A binder at this site on the FAS1 domain-containing protein from Sinosporangium had to accommodate several kinds of chemistry at once. Helices offered both nonpolar and polar side chains, while a nearby strand and loop mixed acidic groups, an exposed isoleucine and glycines with little to offer but backbone. The binder was a 121-residue nanobody, and both chains are numbered sequentially, without an antibody numbering scheme. All structures and binding effects here were computed, and only experiments could confirm them.

Target sequence: MAGKPVVTAAASSPTLTTFAAAVKRADLTETLNKAKDITVFIPSNEAFSKVPKDKLSQLLGDKQKLTKVLNYHVVEGRKTPDDLKQGTLQTIDGGELITKNENGEITVNDAKVTCGNITTANATVYIIDKVLQPE

Starting nanobody: QVQLVESGGGLVQAGGSLRLSCAASGFTGRPYSMAWYRQAPGKEREWVAAINLRLGYTRYADSVKGRFTISRDNAKNTVYLQMNSLKPEDTAVYYCNVQGPRRRGYENEYWGQGTQVTVSA

Predicted starting complex, target first:
């Protein structure tokens, strides 16, 4: 992933393809790939499978709602595992994420980070096991 | 206190152009987005265009894509909507919307009073 911008890297990963497709559907691919030094919390394909079918369909069919949800997964700046001990992060959606890091066990709201601190050309990635929902 | 001042509405013939302005003031923090909505008589308010002020990207409803352009003047905290190739179905009251950082128990979404756009056939 290190040599690729974040969405391109996600599209090349077999477990992150739903996220990449959602970004493309929202017309955010170039925006996120060209952003300088962001952190992205990427739900895995398994995380997306936990979303009820009718809710996922509504989300994907509403570009404005999809954009808000995707923006809720993005934070300005590259956040290290130590930065996640702060307890809150402001997303580019304007909403807050609650983070915890206890001995390398990282959560974001009610989602667990399954693989974190992954470097891409323009972003730090944390793979999460649930889709984050804005309040 | 947050204030949104819209201007630039009016009456125009189909095929014509108008430029709307929304000047925002009184924010204690940086807004995250600014947007335009519109409401035609007898219809629900609908989203038209938005600009994300953090990443600088713009978004458009399909009905206006290619005809309308949203832009900003960061020095003046002002957002513009350039409306070209106007159609009678663009007739509506146009509202400016601004979203700031959201916190527990605090509303951070603000609306202007609206400016009328009327497009004659």
């Amino acid at each position: 992933m290190a040599g690729k911008p974040v969405v391109t890297a996600a599209a090349s990963s077999p477990t992150l393809t739903t996220f990449a497709a959602a970004v493309k559907r929202a017309d955010l691919t170039e925006t996120l790939n060209k952003a300088k030094d962001i952190t992205v919390f990427i739900p895995s394909n398994e995380a997306f499978s936990k979303v009820p079918k009718d809710k996922l369909s509504q989300l994907l069919g509403d570009k404005q709602k999809l954009t808000k949800v995707l923006n809720y997964h993005v934070v300005e700046g590259r956040k290290t595992p130590d930065d996640l001990k702060q307890g809150t992060l402001q997303t580019i959606d304007g909403g807050e994420l609650i983070t915890k890091n206890e001995n390398g066990e990282i959560t974001v709201n009610d989602a667990k980070v399954t693989c974190g601190n992954i470097t891409t050309a323009n972003a730090t990635v944390y793979i999460i096991d649930k889709v984050l929902q804005p309040e | 206190q947050v204030q949104l001042v819209e201007s630039g509405g009016g009456l125009v013939q189909a095929g014509g152009s108008l430029r709307l302005s929304c000047a925002a003031s009184g924010f204690t923090g940086r807004p995250y987005s600014m947007a335009w909505y519109r409401q035609a008589p007898g219809k629900e308010r609908e989203w038209v265009a938005a600009i994300n002020l953090r990443l600088g990207y713009t978004r458009y409803a399909d009905s206006v894509k290619g005809r309308f352009t949203i832009s900003r003047d960061n020095a003046k905290n002002t957002v513009y909507l350039q409306m070209n190739s106007l159609k009678p179905e663009d007739t509506a009251v146009y509202y400016c919307n601004v979203q700031g950082p959201r916190r527990r128990g605090y509303e951070n979404e603000y609306w202007g009073q609206g400016t009328q756009v009327t497009v004659s056939a």

In the starting model, the nanobody's CDR1 lay against target residues Q90 to G94. CDR2 stretched from the target's E76 and I92 to its helices, CDR3 met the target's D93 to G95, and framework residues Y37 and W47 touched target Q64. Every substitution below was in the nanobody and was made on the running best, initially this design.

Trial 1 combined Y32R in CDR1 with N52S and R54H in CDR2. Y32 had hydrogen-bonded to target Q90 and rested on T91, I92 and G94. N52 had hydrogen-bonded to the target's I92 backbone, while R54 lay against I92 and formed a salt bridge with E76. The calculation strongly disfavored the set, and no reliable binding geometry emerged. The shorter serine and mostly neutral histidine may have failed to keep those polar links, but the substitutions could not be judged separately.

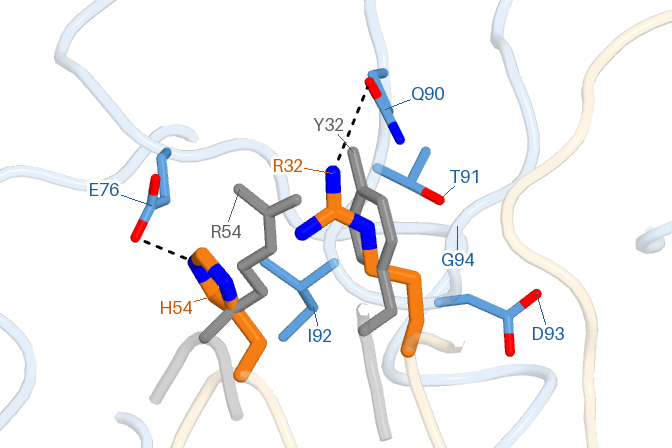
Y32R and R54H near target E76, Q90 and I92, with old side chains gray, new ones orange and target residues blue. Dashes in these pictures mark polar contacts in a single prediction; the text follows the consensus of the predictions, so the two can differ.

Trial 2 made R102Q in CDR3. The arginine had lain along target D93, G94 and G95, with a salt bridge to D93 and hydrogen bonds to the D93 and G94 backbone, though it also sat near the like-charged K68. The modelled interface deteriorated, and the nanobody's placement became uncertain. Glutamine would remove the repulsion, but perhaps could not replace arginine's hold on D93.

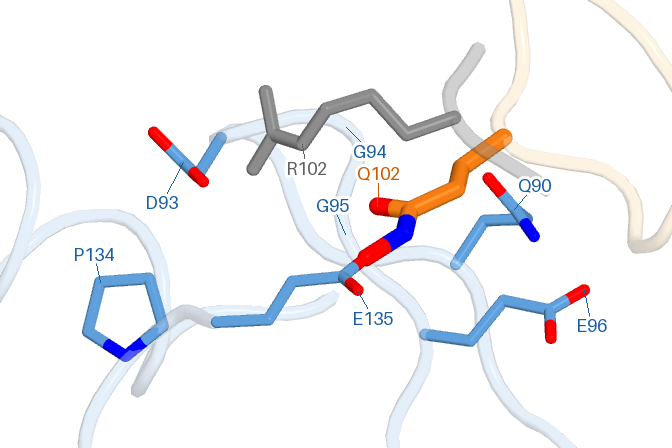
R102Q beside target D93, G94 and G95.

Trial 3 tested Y32I alone, replacing the tyrosine that touched target Q90, T91, I92 and G94. This was strongly favored and became the running best. I32 settled against target D93 and G94. Elsewhere, nanobody R30 gained a salt bridge to target E76, R54 hydrogen-bonded to Q90, and P101 packed against Q90. A compact nonpolar side chain probably suited the glycine surface while leaving Q90 accessible to other partners.

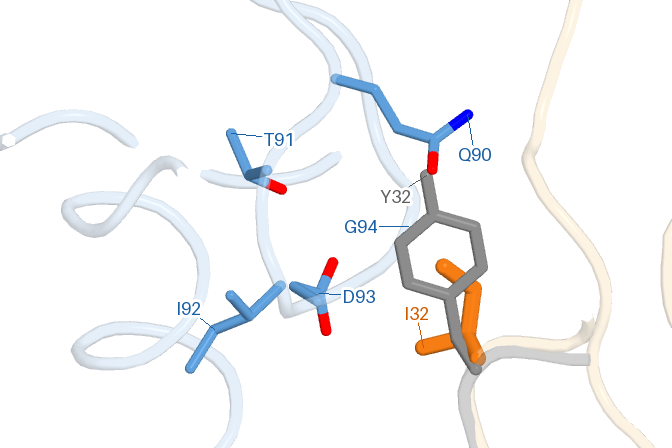
Y32I beside the target segment from Q90 to G94.

Trial 4 brought together I32Q, L55Q and Y57L. I32 had contacted target D93 and G94, and in CDR2, L55 had touched target T31 and I92. Y57 had lain on the target's helical L28, T31 and T67 and hydrogen-bonded to N71. The modelled interface deteriorated sharply, leaving no dependable pose. The set made nonpolar contact points polar and removed the tyrosine's ring and hydroxyl, any of which might have contributed.

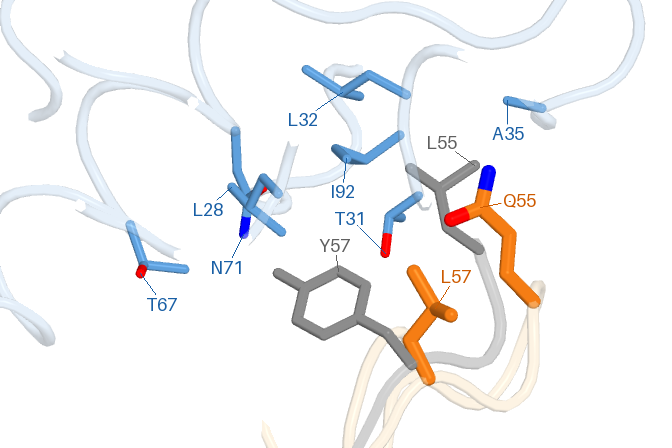
Y57L and L55Q laid onto the earlier design's pose, near target L28, T31, N71 and I92.

Trial 5 made G29F in CDR1, where the glycine had no persistent contact with the target. The calculation favored it, and it was carried forward. F29 made no persistent contact either, so the contacts did not explain the gain. Replacing a flexible glycine might have helped organize the loop.

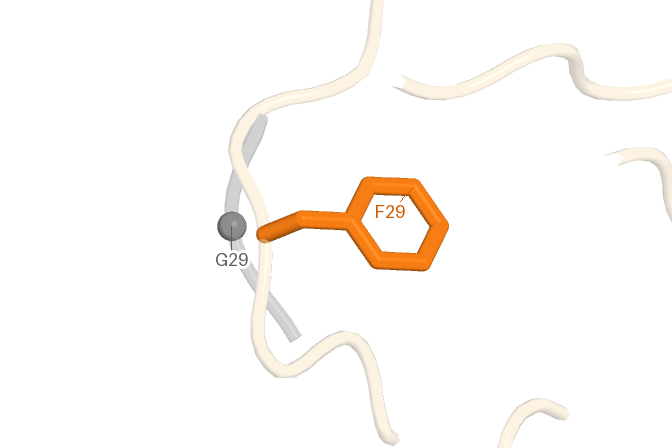
G29F, with no target residue close enough to be drawn.

Trial 6 made R59T in CDR2, whose arginine had hydrogen-bonded to the backbone of target A26. The modelled interface improved, and this became the running best. T59 only grazed target T67, but nanobody Y37 regained a hydrogen bond to target Q64, L55 reached A35, and the backbone of nanobody Y60 hydrogen-bonded to target K63. The benefit may have come from a small adjustment against the helices more than from threonine itself.

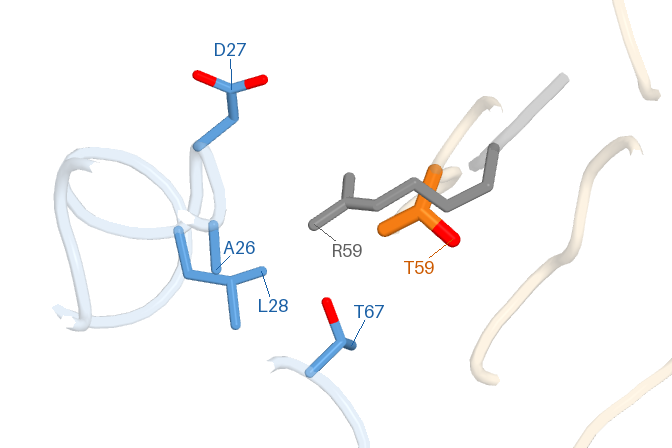
R59T near target A26, D27, L28 and T67.

Trial 7 combined L55F with P101Y and R102N in CDR3. L55 had packed against target A35 and I92, P101 against Q90, and R102 had engaged D93 and G94. The combination was heavily disfavored, with no trustworthy pose. The new rings may have crowded the interface, and asparagine could not form the salt bridge, but no single cause was isolated.

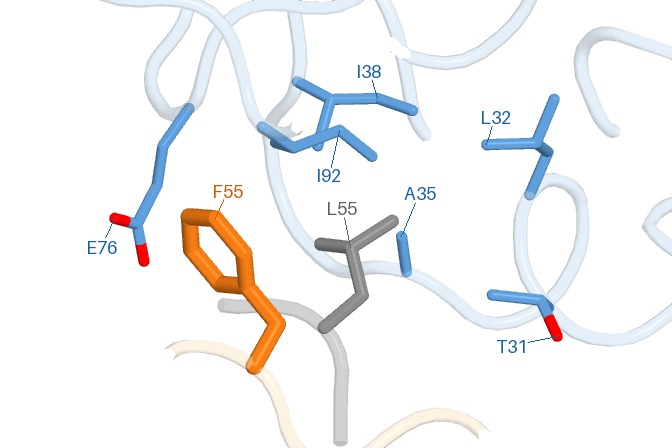
L55F near target T31, A35 and I92.

Trial 8 introduced S33E in CDR1 together with T59R and R102Y. S33 had no lasting target contact and T59 brushed target T67. R102 still paired with target D93 and lay on G94, close to K68. The calculation favored the set, and all three substitutions entered the running best.

Y102 hydrogen-bonded to target K68 and D93, covered D93 through G95, and kept the backbone hydrogen bond to G94. The restored R59 now hydrogen-bonded to target Q64 and packed on T67, while E33 made no lasting contact. Nanobody Y37 lost its link to target Q64, and Y60 and D62 lost theirs to K63. A neutral hydroxyl plausibly suited the oppositely charged K68 and D93 better than a positive group did, although the gain could not be assigned to one substitution.

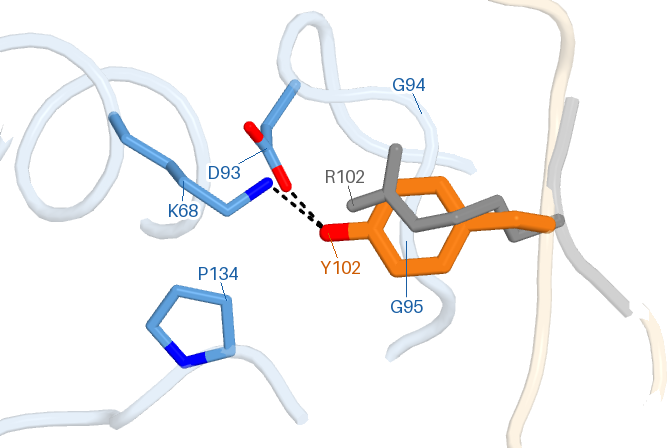
R102Y among target K68, D93, G94 and G95.

Trial 9 grouped I32Q, L55V and P101S. I32 had rested on target D93 and G94, L55 on T31, A35 and I92, and P101 on Q90. The modelled interface deteriorated greatly, and no well-defined pose remained. Each substitution shortened a nonpolar contact or made it polar, so the loss may have reflected poorer packing at any or all of these positions.

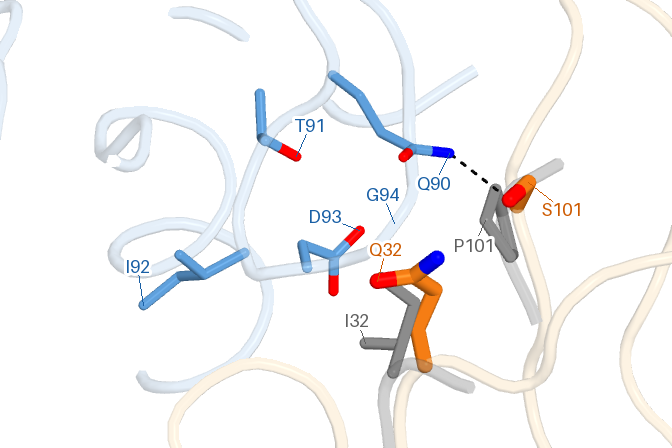
I32Q and P101S near target Q90, D93 and G94.

Trial 10 made R54E. The arginine had packed on target E76 and I92, with a salt bridge to E76 and a hydrogen bond to Q90. The charge reversal was strongly disfavored, and the complex could not be placed with confidence. Glutamate would face another carboxylate at E76, probably turning attraction into repulsion.

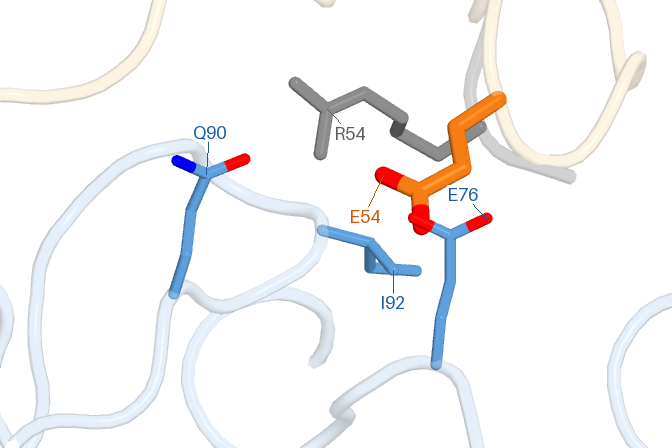
R54E laid onto the earlier design's pose, near target E76, Q90 and I92.

Trial 11 made Y102L, replacing the tyrosine that linked target K68 and D93 and covered D93 through G95. The modelled interface deteriorated markedly. L102 kept the backbone hydrogen bond to target G94 and touched G95, but lost K68 and D93, and nanobody L55 lost contact with target A35. Nonpolar bulk alone was apparently no substitute for a ring carrying a hydroxyl.

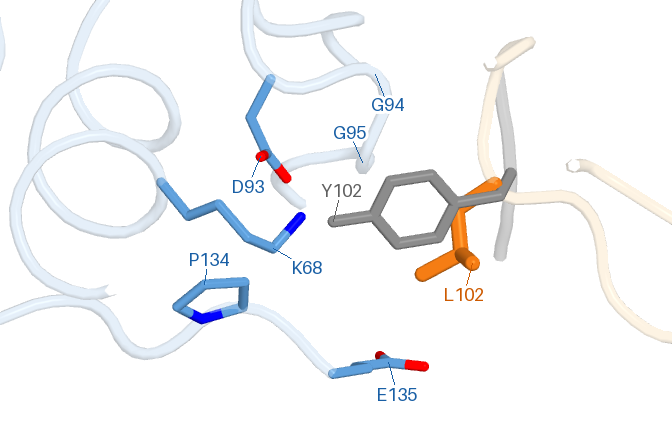
Y102L near target K68, D93, G94 and G95.

Trial 12 made R59K, where the arginine had hydrogen-bonded to target Q64 and rested on T67. The calculation disfavored it. K59 only skimmed target A26 and T67, nanobody N52 lost its hydrogen bond to the target's I92 backbone, and L55 slipped off A35. Keeping the charge was not enough. Since threonine had served in an earlier background, the position's effect probably depended on how the rest of CDR2 was seated.

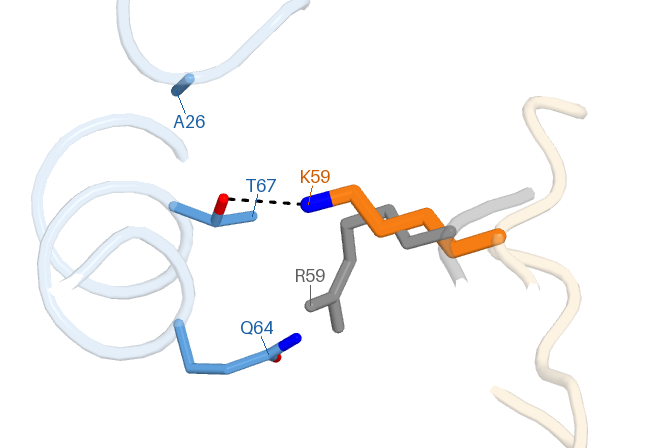
R59K near target A26, Q64 and T67.

Trial 13 made Y102E, again replacing the side chain that hydrogen-bonded to target K68 and D93 and lay over the glycines. It was disfavored by a wide margin. E102 retained only the backbone hydrogen bond to target G94 and contact with G95, and nanobody L55 again left target A35. Glutamate did not pair with K68, and it probably suffered both from lacking the ring and from having the acidic D93 nearby.

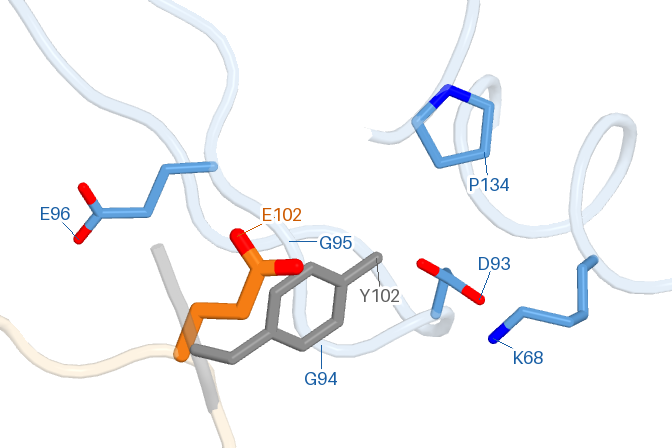
Y102E near target K68, D93, G94 and G95.

Trial 14 made I32Y, returning the original residue to the position where isoleucine touched target D93 and G94. The modelled interface deteriorated steeply. Y32 packed on target I92, D93 and G94, and nanobody Y102 gained a backbone hydrogen bond to target E96. However, nanobody R30 lost its salt bridge to target E76, and R54 and P101 lost Q90. These were the contacts that had appeared with isoleucine, supporting the inference that the larger ring kept its neighbors from the target.

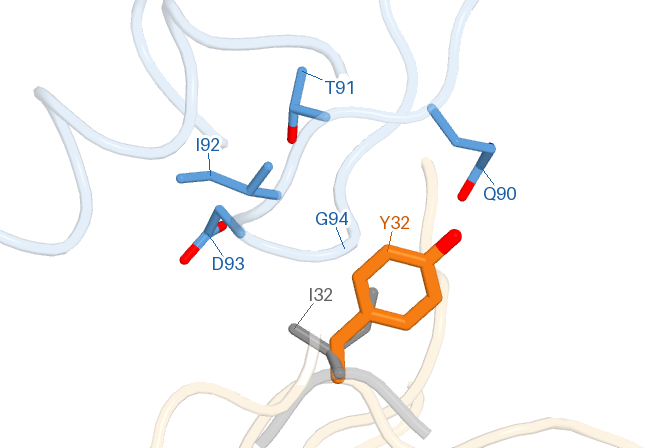
I32Y beside the target segment from Q90 to G94.

Trial 15 made Y102T, exchanging the tyrosine that spanned target K68, D93 and the glycines for a smaller hydroxyl-bearing residue. The calculation strongly disfavored it. Only the backbone hydrogen bond to target G94 remained at this position. Threonine was probably too short to reach the charged pair or cover the loop.

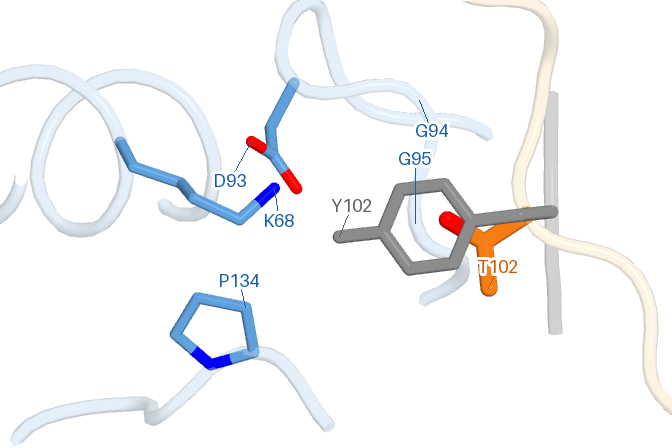
Y102T near target K68, D93, G94 and G95.

The best design overall came from trial 8. It differed from the start by G29F, Y32I, S33E and R102Y, with position 59 back at arginine. The calculation strongly favored it over the starting nanobody and gave it a confident interface, which also included a salt bridge from nanobody R104 to target E135.

Final nanobody: QVQLVESGGGLVQAGGSLRLSCAASGFTFRPIEMAWYRQAPGKEREWVAAINLRLGYTRYADSVKGRFTISRDNAKNTVYLQMNSLKPEDTAVYYCNVQGPYRRGYENEYWGQGTQVTVSA

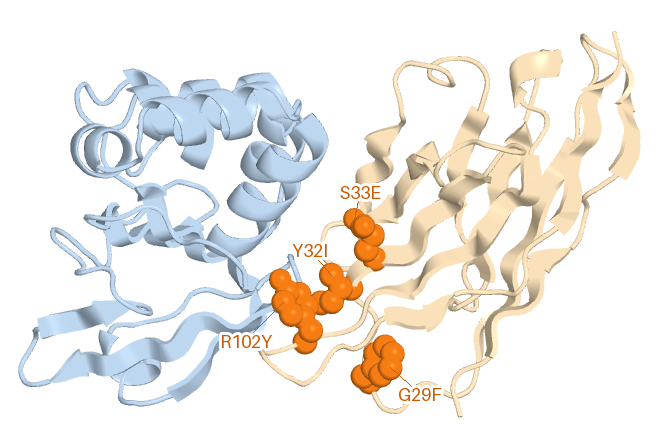
The final complex, with the target pale blue, the nanobody pale orange and side chains that differ from the start as orange spheres.

Taken together, the predictions favored a binder built around the target's Q90 to G95 segment and the neighboring E76. At nanobody position 32 they preferred compact, nonpolar isoleucine against target D93 and G94, apparently leaving room for R30 to reach E76 and for R54 and P101 to reach Q90. At 54 they favored arginine facing target E76. At 102 they favored tyrosine, with its ring over the glycines and its hydroxyl between target K68 and D93.

Nanobody N52, L55, Y57 and P101 supplied further hydrogen bonds and packing, but were changed only in combinations, so their individual requirements remained uncertain. Position 59 accepted arginine or threonine depending on context, and F29 helped without a steady contact. The substitutions the predictions argued against were tyrosine at 32, an acid at 54, lysine at 59, and glutamine, leucine, glutamate or threonine at 102, where the backbone hydrogen bond alone did not sustain predicted binding at the same level.